# Mutations in a minibinder against a bacterial HPt domain protein

The target was a bacterial HPt domain-containing protein.

Target sequence: MTETILNQSMIKDIQDVMGDEAIEVISELIHSFLRDAPKQIVKMKDGVVENDREVVLLAAHTLKGSSANIGAEFLSSTSFELEMTAESDDIPLILSKINNIENAFNTTKAELQRVASNF

Starting binder sequence: MSEWEKVREEIKEIIKKGEKPNEAKSKVLKLVKLYRTSKDEKEKEEILKALEEIAELLKERAERDPMGKDHGPYVVTFKDVAELLDAQLKALKK

Modelled complex:
């Protein structure tokens, strides 16, 4: 694993810009991410069930972007792998990549909760 | 043209092209910093209005083209930039 679980440079950028208000901004972004990311994983699974690869692709794309935004580089890279192949992979491989995304999310969630506990 | 006006126009051009949302994110943060460091209340009011305009343009771009044109690991979306700016605007107005 060469990507970081959580690159905190974005948190630092917000701290540099927002000063006293940084904790509020960072907390809101973390909370929104932890609320919304599981919904994308559910959409990926639903896309497989409905045989709708565009739904799988869009959900992976969305999770990749939101992960990148919060600095979750490993989850972003794992989501990108599915995004790139959703239209071409067979179903077992898509399901395997969704499982990898779930595992990466659980690790990312633990790190974000640890960061938030220091507020 | 002042520094903040230049940054505003750069952000608007990036949104119009629908490319490089990471660049938009960086320039939005720069514009917020220019707001916070300005000593001119009229200038601060103008920058705040620009930030609000940019927030709406980001949302419109995200709705029109949710995939965008940039692909790669670590590329944010225009929706993500909009959400970041909305969070910052809430904080700035308090």
């Amino acid at each position: 694993m060469t990507e970081t679980i959580l690159n905190q440079s974005m948190i630092k950028d917000i701290q540099d810009v927002m000063g006293d208000e940084a904790i509020e901004v960072i907390s809101e972004l973390i909370h929104s991410f932890l609320r919304d990311a599981p919904k994308q994983i559910v959409k990926m699974k639903d896309g497989v069930v409905e045989n709708d690869r565009e739904v799988v692709l869009l959900a992976a794309h969305t999770l990749k972007g939101s992960s990148a935004n919060i600095g979750a580089e490993f989850l972003s890279s794992t989501s990108f792998e599915l995004e790139m192949t959703a239209e071409s992979d067979d179903i077992p491989l898509i399901l395997s990549k969704i499982n990898n995304i779930e595992n990466a999310f659980n690790t990312t969630k633990a790190e974000l909760q640890r960061v938030a506990s220091n507020f | 043209m002042s520094e903040w006006e230049k940054v505003r126009e750069e952000i608007k051009e990036i949104i119009k092209k629908g490319e490089k949302p990471n660049e938009a994110k960086s320039k939005v943060l720069k514009l917020v910093k220019l707001y916070r460091t300005s000593k001119d209340e009229k200038e601060k009011e103008e920058i705040l209005k620009a930030l609000e305009e940019i927030a709406e343009l980001l949302k419109e771009r995200a709705e029109r083209d949710p995939m965008g044109k940039d692909h790669g690991p670590y590329v944010v979306t225009f929706k993500d930039v909009a959400e970041l700016l909305d969070a910052q605007l809430k904080a700035l107005k308090k």

Every structure and every verdict on binding here came from prediction rather than measurement.

1. The first step tried K25Y/M67N/A87Q/A91R on the starting design, the initial reference. Binder Lys25 had hydrogen-bonded to target Asn69, Met67 had rested on target Leu57 and His61, and Ala87 and Ala91 had lain by target Val25 and Glu21, respectively. The modelled interaction got much weaker, and the mutations were dropped. The binder sat differently, with Tyr25 against target Met10 and Ile14 and Arg91 paired with target Glu21. Its Asn67 and Gln87 found no lasting partners, so the new contacts apparently could not replace the old.

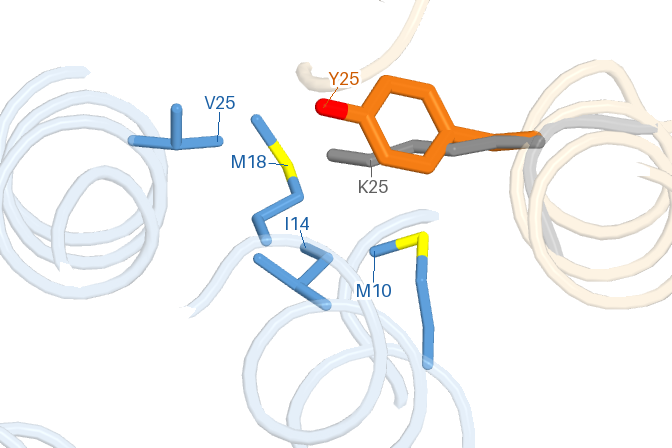
K25Y with the old binder laid onto the new pose, showing the old side chain in gray, the new in orange, and target Met10, Ile14, Met18 and Val25 in blue. The close-ups each come from a single predicted structure, whose polar contacts are dashed; the text counts only contacts that most of the models share.

2. R36Q/P73R/A87S/L92Y changed binder Arg36 and Leu92, both against target Met18, the loop residue Pro73, against target Phe80, and the lightly engaged Ala87. The set was predicted to be strongly deleterious and was discarded. No reliable binding mode emerged, so contacts could not explain the loss.

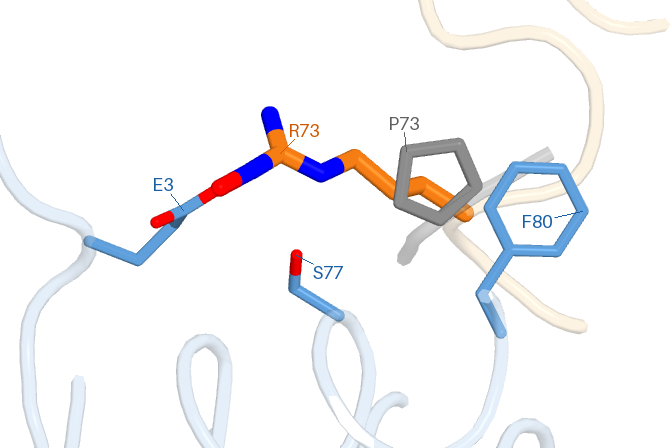
P73R with target Glu3, Ser77 and Phe80.

3. Next came L29Y/E83K/L84F/A91S, at binder positions that had touched target Val17, Leu29 (faintly), Ile14 and Glu21, respectively. This was expected to hurt badly, and the reference stood. The variant could not be placed with confidence; two aromatic rings may have crowded the surface that the leucines had fitted.

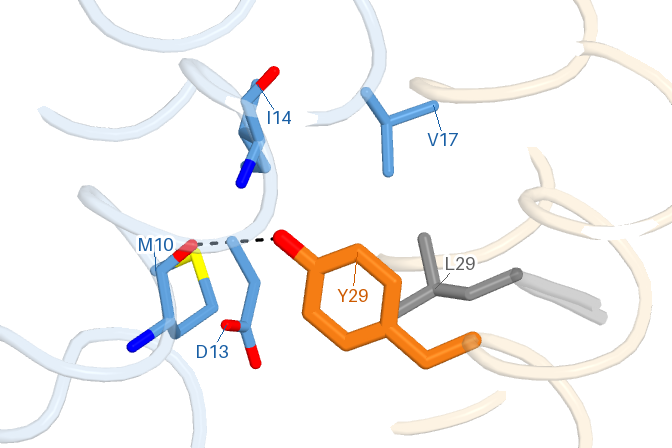
L29Y with target Met10, Asp13, Ile14 and Val17.

4. K25L/G72L/P73V/V76N replaced binder Lys25, the partner of target Asn69, and three loop residues: Gly72 and Pro73 by target Phe80, and Val76 on target Ala68 and Asn69. Predicted binding fell sharply, and nothing was kept. The complex was too uncertain to interpret, though replacing both a glycine and a proline could reshape a loop.

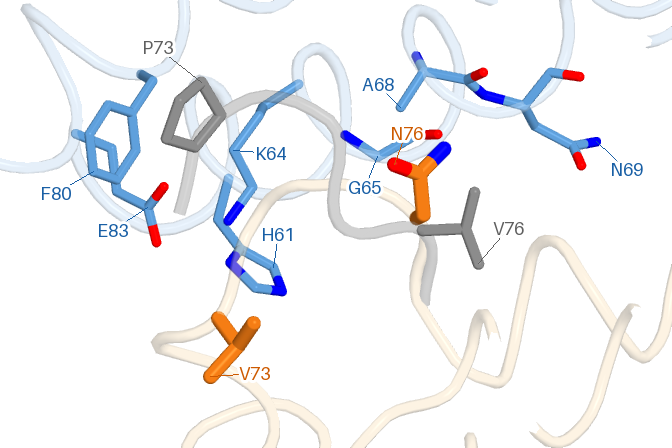
P73V and V76N, overlaid on the reference pose, with target His61, Ala68, Asn69 and Phe80.

5. In R36K/P66T/L84V/A87K, binder Arg36 had hydrogen-bonded to the backbone of target Val17 and Met18, and the Pro66 backbone to target His61. Binder Leu84 had met target Ile14, while Ala87 had grazed target Leu29. The modelled interaction became far weaker, leaving the reference unchanged. With no dependable arrangement to inspect, the cause remained unclear.

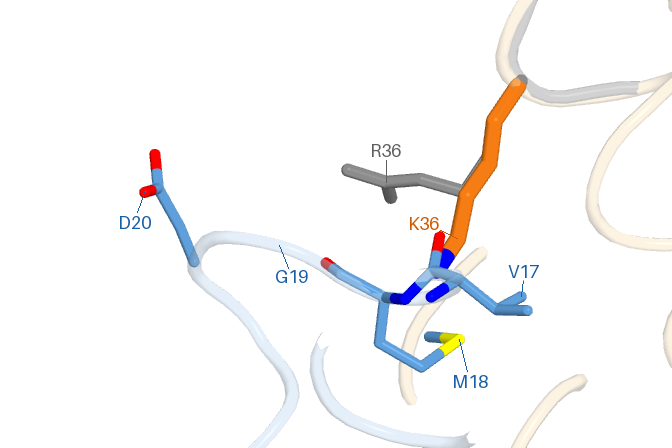
R36K, overlaid on the reference pose, with target Val17, Met18, Gly19 and Asp20.

6. K25S/G72F/V76L/A87V altered binder Lys25 and Val76, both at target Asn69, along with the marginal contacts Gly72 and Ala87. It was predicted to be deleterious and was set aside. Binder Leu76 kept the valine's partners and Val87 settled against target Val25, Glu28 and Leu29, but Ser25 held nothing steadily. Losing the lysine's hydrogen bonds may have outweighed the added packing.

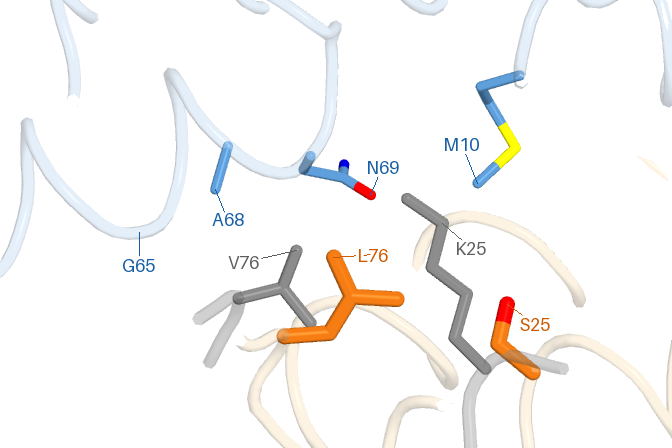
V76L and K25S with target Met10, Gly65, Ala68 and Asn69.

7. K25H/H71N/A87E/L92I involved binder Lys25 at target Asn69, Leu92 on target Met18, and His71 and Ala87, which had brushed target Phe80 and Glu28, respectively. The combination was expected to hurt greatly and was not retained. No trustworthy pose was found, although a glutamate near target Glu28 might have been repelled.

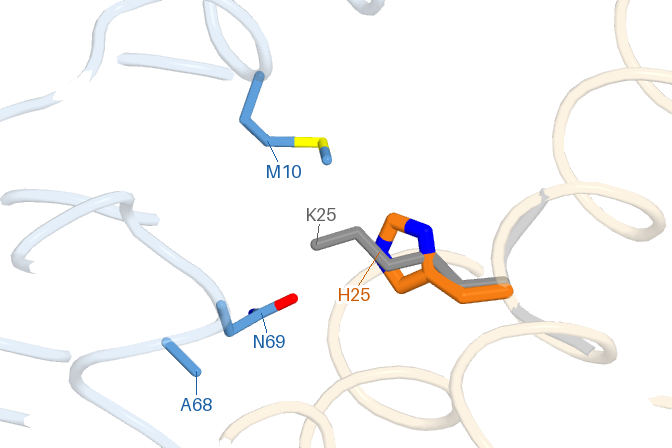
K25H, overlaid on the reference pose, with target Met10, Ala68 and Asn69.

8. T77Y changed a binder loop threonine that had leaned on target His61. The modelled interaction got stronger, and this variant became the reference. Binder Tyr77 hydrogen-bonded to target His61 and Lys64 and lay against both and Gly65, suggesting that its ring and hydroxyl suited this polar patch. Elsewhere, binder Lys33 gained a salt bridge to target Asp16, while Met67 lost its contact with target Leu57.

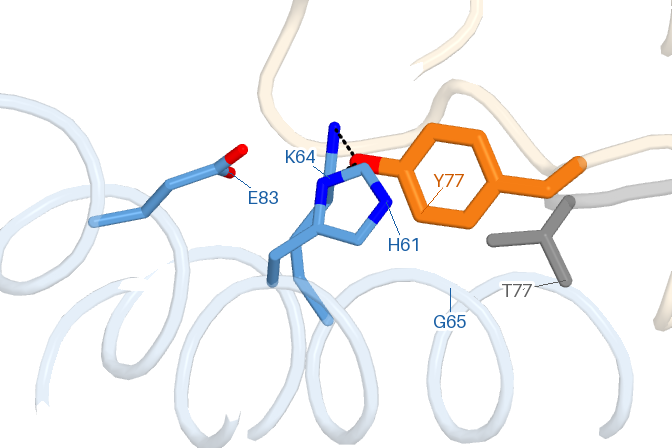
T77Y with target His61, Lys64, Gly65 and Glu83.

9. K33Y/V76I/Q88L/A91P replaced binder Lys33, paired with target Asp16, Val76, on target Ala68 and Asn69, and helix 4 residues Gln88 and Ala91, on target Met18 and Glu21, respectively. The set was predicted to be beneficial, and all four mutations entered the reference. Binder Leu88 and Pro91 both touched target Met18 and Val25, Ile76 kept the same partners, and Tyr33 lay on target Val17 without the salt bridge. Better burial of the hydrophobic patch was a plausible cause, though this step isolated no mutation.

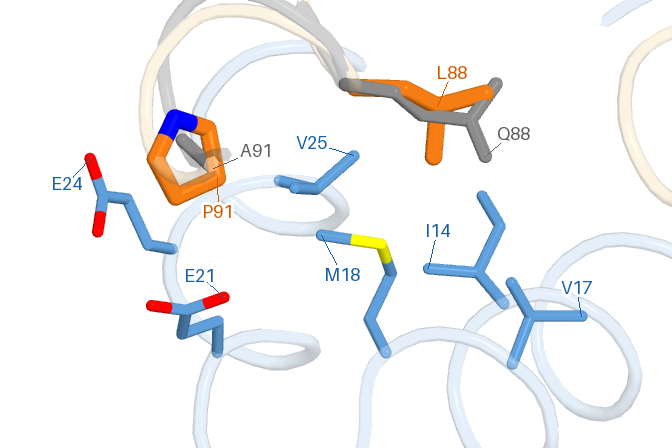
A91P and Q88L with target Met18, Glu21, Glu24 and Val25.

10. I76V restored valine where binder Ile76 had contacted target Ala68 and Asn69. The mutation was predicted to be neutral, so the reference kept isoleucine. Valine reached the same residues, implying that the extra carbon added little.

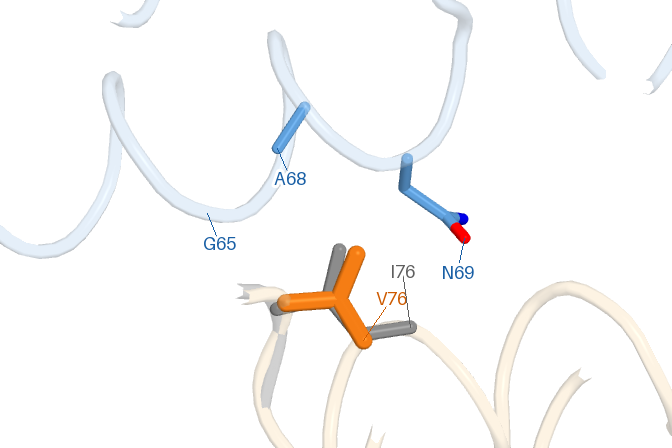
I76V with target Gly65, Ala68 and Asn69.

11. In L29M/R36L/G72A/L84F, both binder leucines had only skimmed target Ile14, and the Gly72 backbone had bonded to target Lys64. Binder Arg36 had held the backbone of target Val17 and Met18 and paired with target Glu21. The modelled interaction weakened, and the reference stayed. Binder Met29 and Phe84 packed more fully and Ala72 kept the backbone bond, but Leu36 offered only nonpolar contact, and Pro73 let go of target Ser76 and Ser77. The lost polar contacts probably cost more than the packing returned.

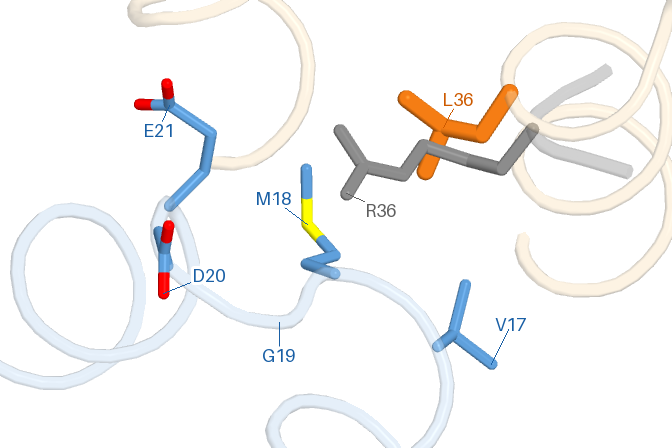
R36L with target Val17, Met18, Gly19, Asp20 and Glu21.

12. K25V/Y33L/G72Y/Y77W changed binder Lys25 at target Asn69, Tyr33 on target Val17, and Gly72 and Tyr77, both bonded to target Lys64. These mutations were expected to hurt and were left behind. Binder Leu33 still met target Val17 and Tyr72 reached target Met84, but Val25 lost the hydrogen bonds, Trp77 scarcely met target His61, and Pro73 came off target Phe80. The larger rings may have unseated the loop.

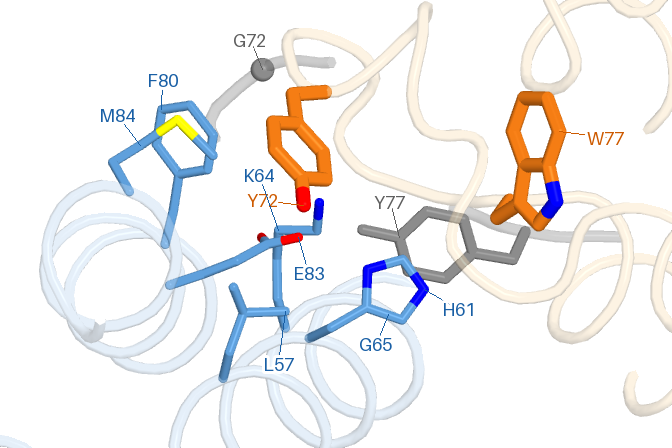
Y77W and G72Y with target His61, Lys64, Phe80 and Met84.

13. Y33K put lysine back in helix 2, where binder Tyr33 had covered target Val17. The modelled interaction was essentially unchanged, as was the reference. Binder Lys33 kept that contact and regained its salt bridge to target Asp16. Together with step 10, this pointed to Q88L/A91P as the likely source of the gain in step 9.

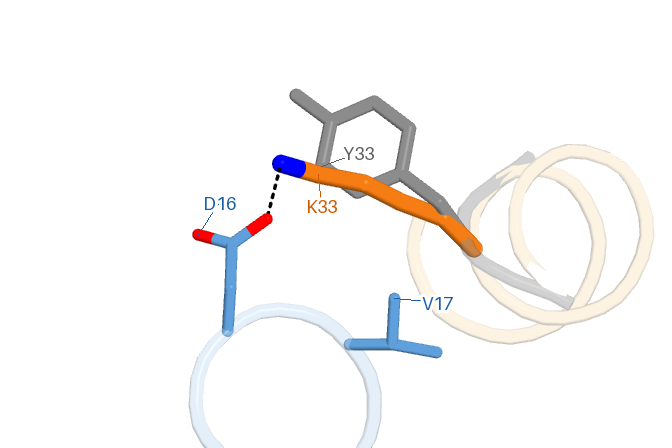
Y33K with target Asp16 and Val17.

14. Y33K/R36Q/I76V/Y77T combined three reversions with a shorter side chain at binder position 36. Binder Tyr33 and Arg36 had engaged target Val17, Ile76 had touched target Ala68 and Asn69, and Tyr77 had bonded to target His61 and Lys64. The combination was expected to help and became the reference. Binder Lys33 added a backbone hydrogen bond to its salt bridge with target Asp16, and Gln36 held the backbone of target Val17. Binder Val76 kept its partners, Thr77 simply rested on target His61, and Met67 recovered a backbone bond to that histidine. The gain could not be assigned to one mutation, but it suggested that the earlier benefit of Tyr77 depended on its surroundings.

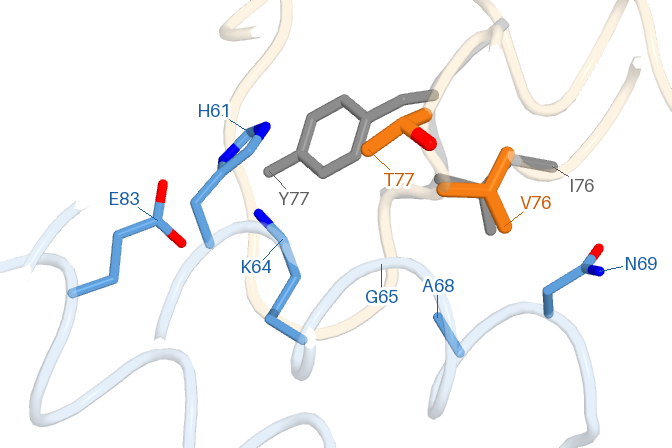
Y77T and I76V with target His61, Lys64, Gly65, Ala68 and Asn69.

15. Q36H/M67F/Y74F/L88K altered binder Gln36 and Tyr74, hydrogen-bonded to target Val17 and Glu3, respectively, plus Met67 on target Leu57 and His61 and Leu88 on target Met18 and Val25. It was predicted to be severely deleterious and was rejected. No convincing complex was left to explain why; the missing hydroxyl and a charge facing a hydrophobic patch were both possible causes.

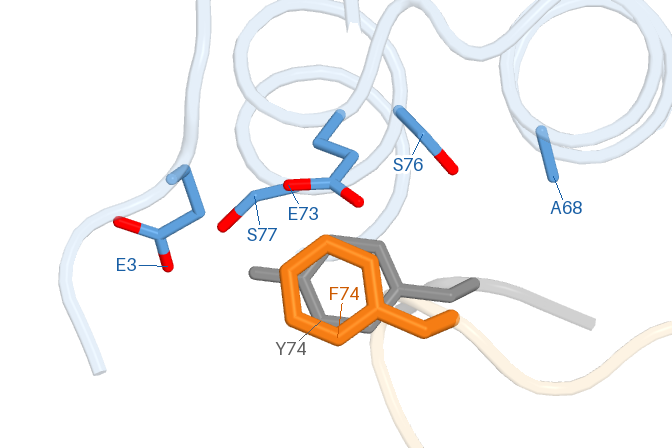
Y74F with target Glu3, Glu73, Ser76 and Ser77.

16. P91K replaced the binder proline lying against target Met18, Glu21 and Val25. Little difference in binding was predicted, and the reference kept proline. Binder Lys91 still covered target Met18 and Val25 and formed a salt bridge with target Glu24, but binder Lys94 lost its own bridge to that glutamate. One charge pair had apparently been traded for another.

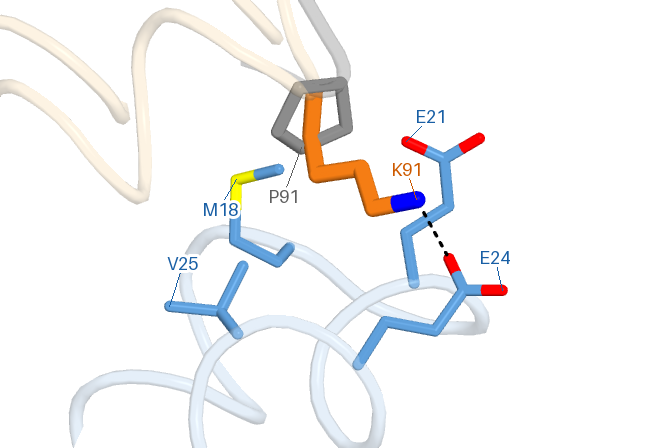
P91K with target Met18, Glu21, Glu24 and Val25.

The best design overall came from step 14. It differed from the start only by R36Q/Q88L/A91P, yet its modelled interaction was far stronger, and its interface was confidently predicted.

Final binder sequence: MSEWEKVREEIKEIIKKGEKPNEAKSKVLKLVKLYQTSKDEKEKEEILKALEEIAELLKERAERDPMGKDHGPYVVTFKDVAELLDALLKPLKK

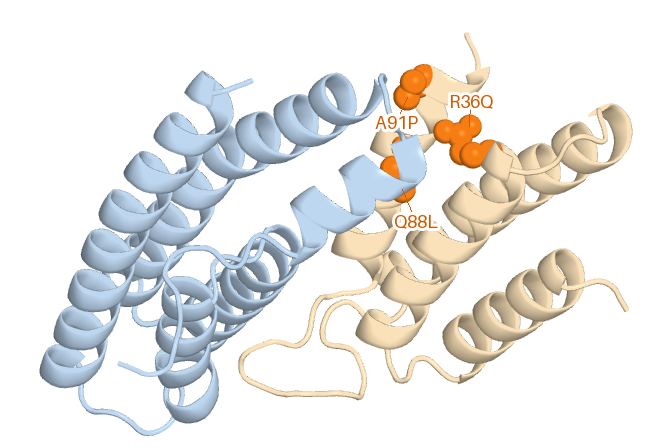
The whole final complex, with the target pale blue, the binder pale orange and the side chains that differ from the start as orange spheres.

The predictions favored nonpolar cover for target Val17, Met18 and Val25, supplied by binder Val32, Leu88, Pro91 and Leu92; lysine served about as well at position 91. Polar contacts surrounded that patch: binder Lys25 to target Asn69, Gln36 and Asp80 to the target backbone, and Lys33, Lys90 and Lys94 to target Asp16, Glu28 and Glu24. In the binder loop, the favored arrangement kept Met67 and Thr77 on target His61, Gly72 by target Lys64, Pro73 on target Phe80 and Tyr74 bonded to target Glu3. Binder position 33 tolerated tyrosine, position 76 took valine or isoleucine, and tyrosine at 77 was predicted to help in the starting background.

The predictions disfavored every variant that replaced binder Lys25, Met67, Gly72, Pro73, Leu84 or Ala87. Those mutations always came in groups, so their individual costs remained uncertain, but the pattern argued against adding bulk at the expense of hydrogen bonds or the fit of the loop.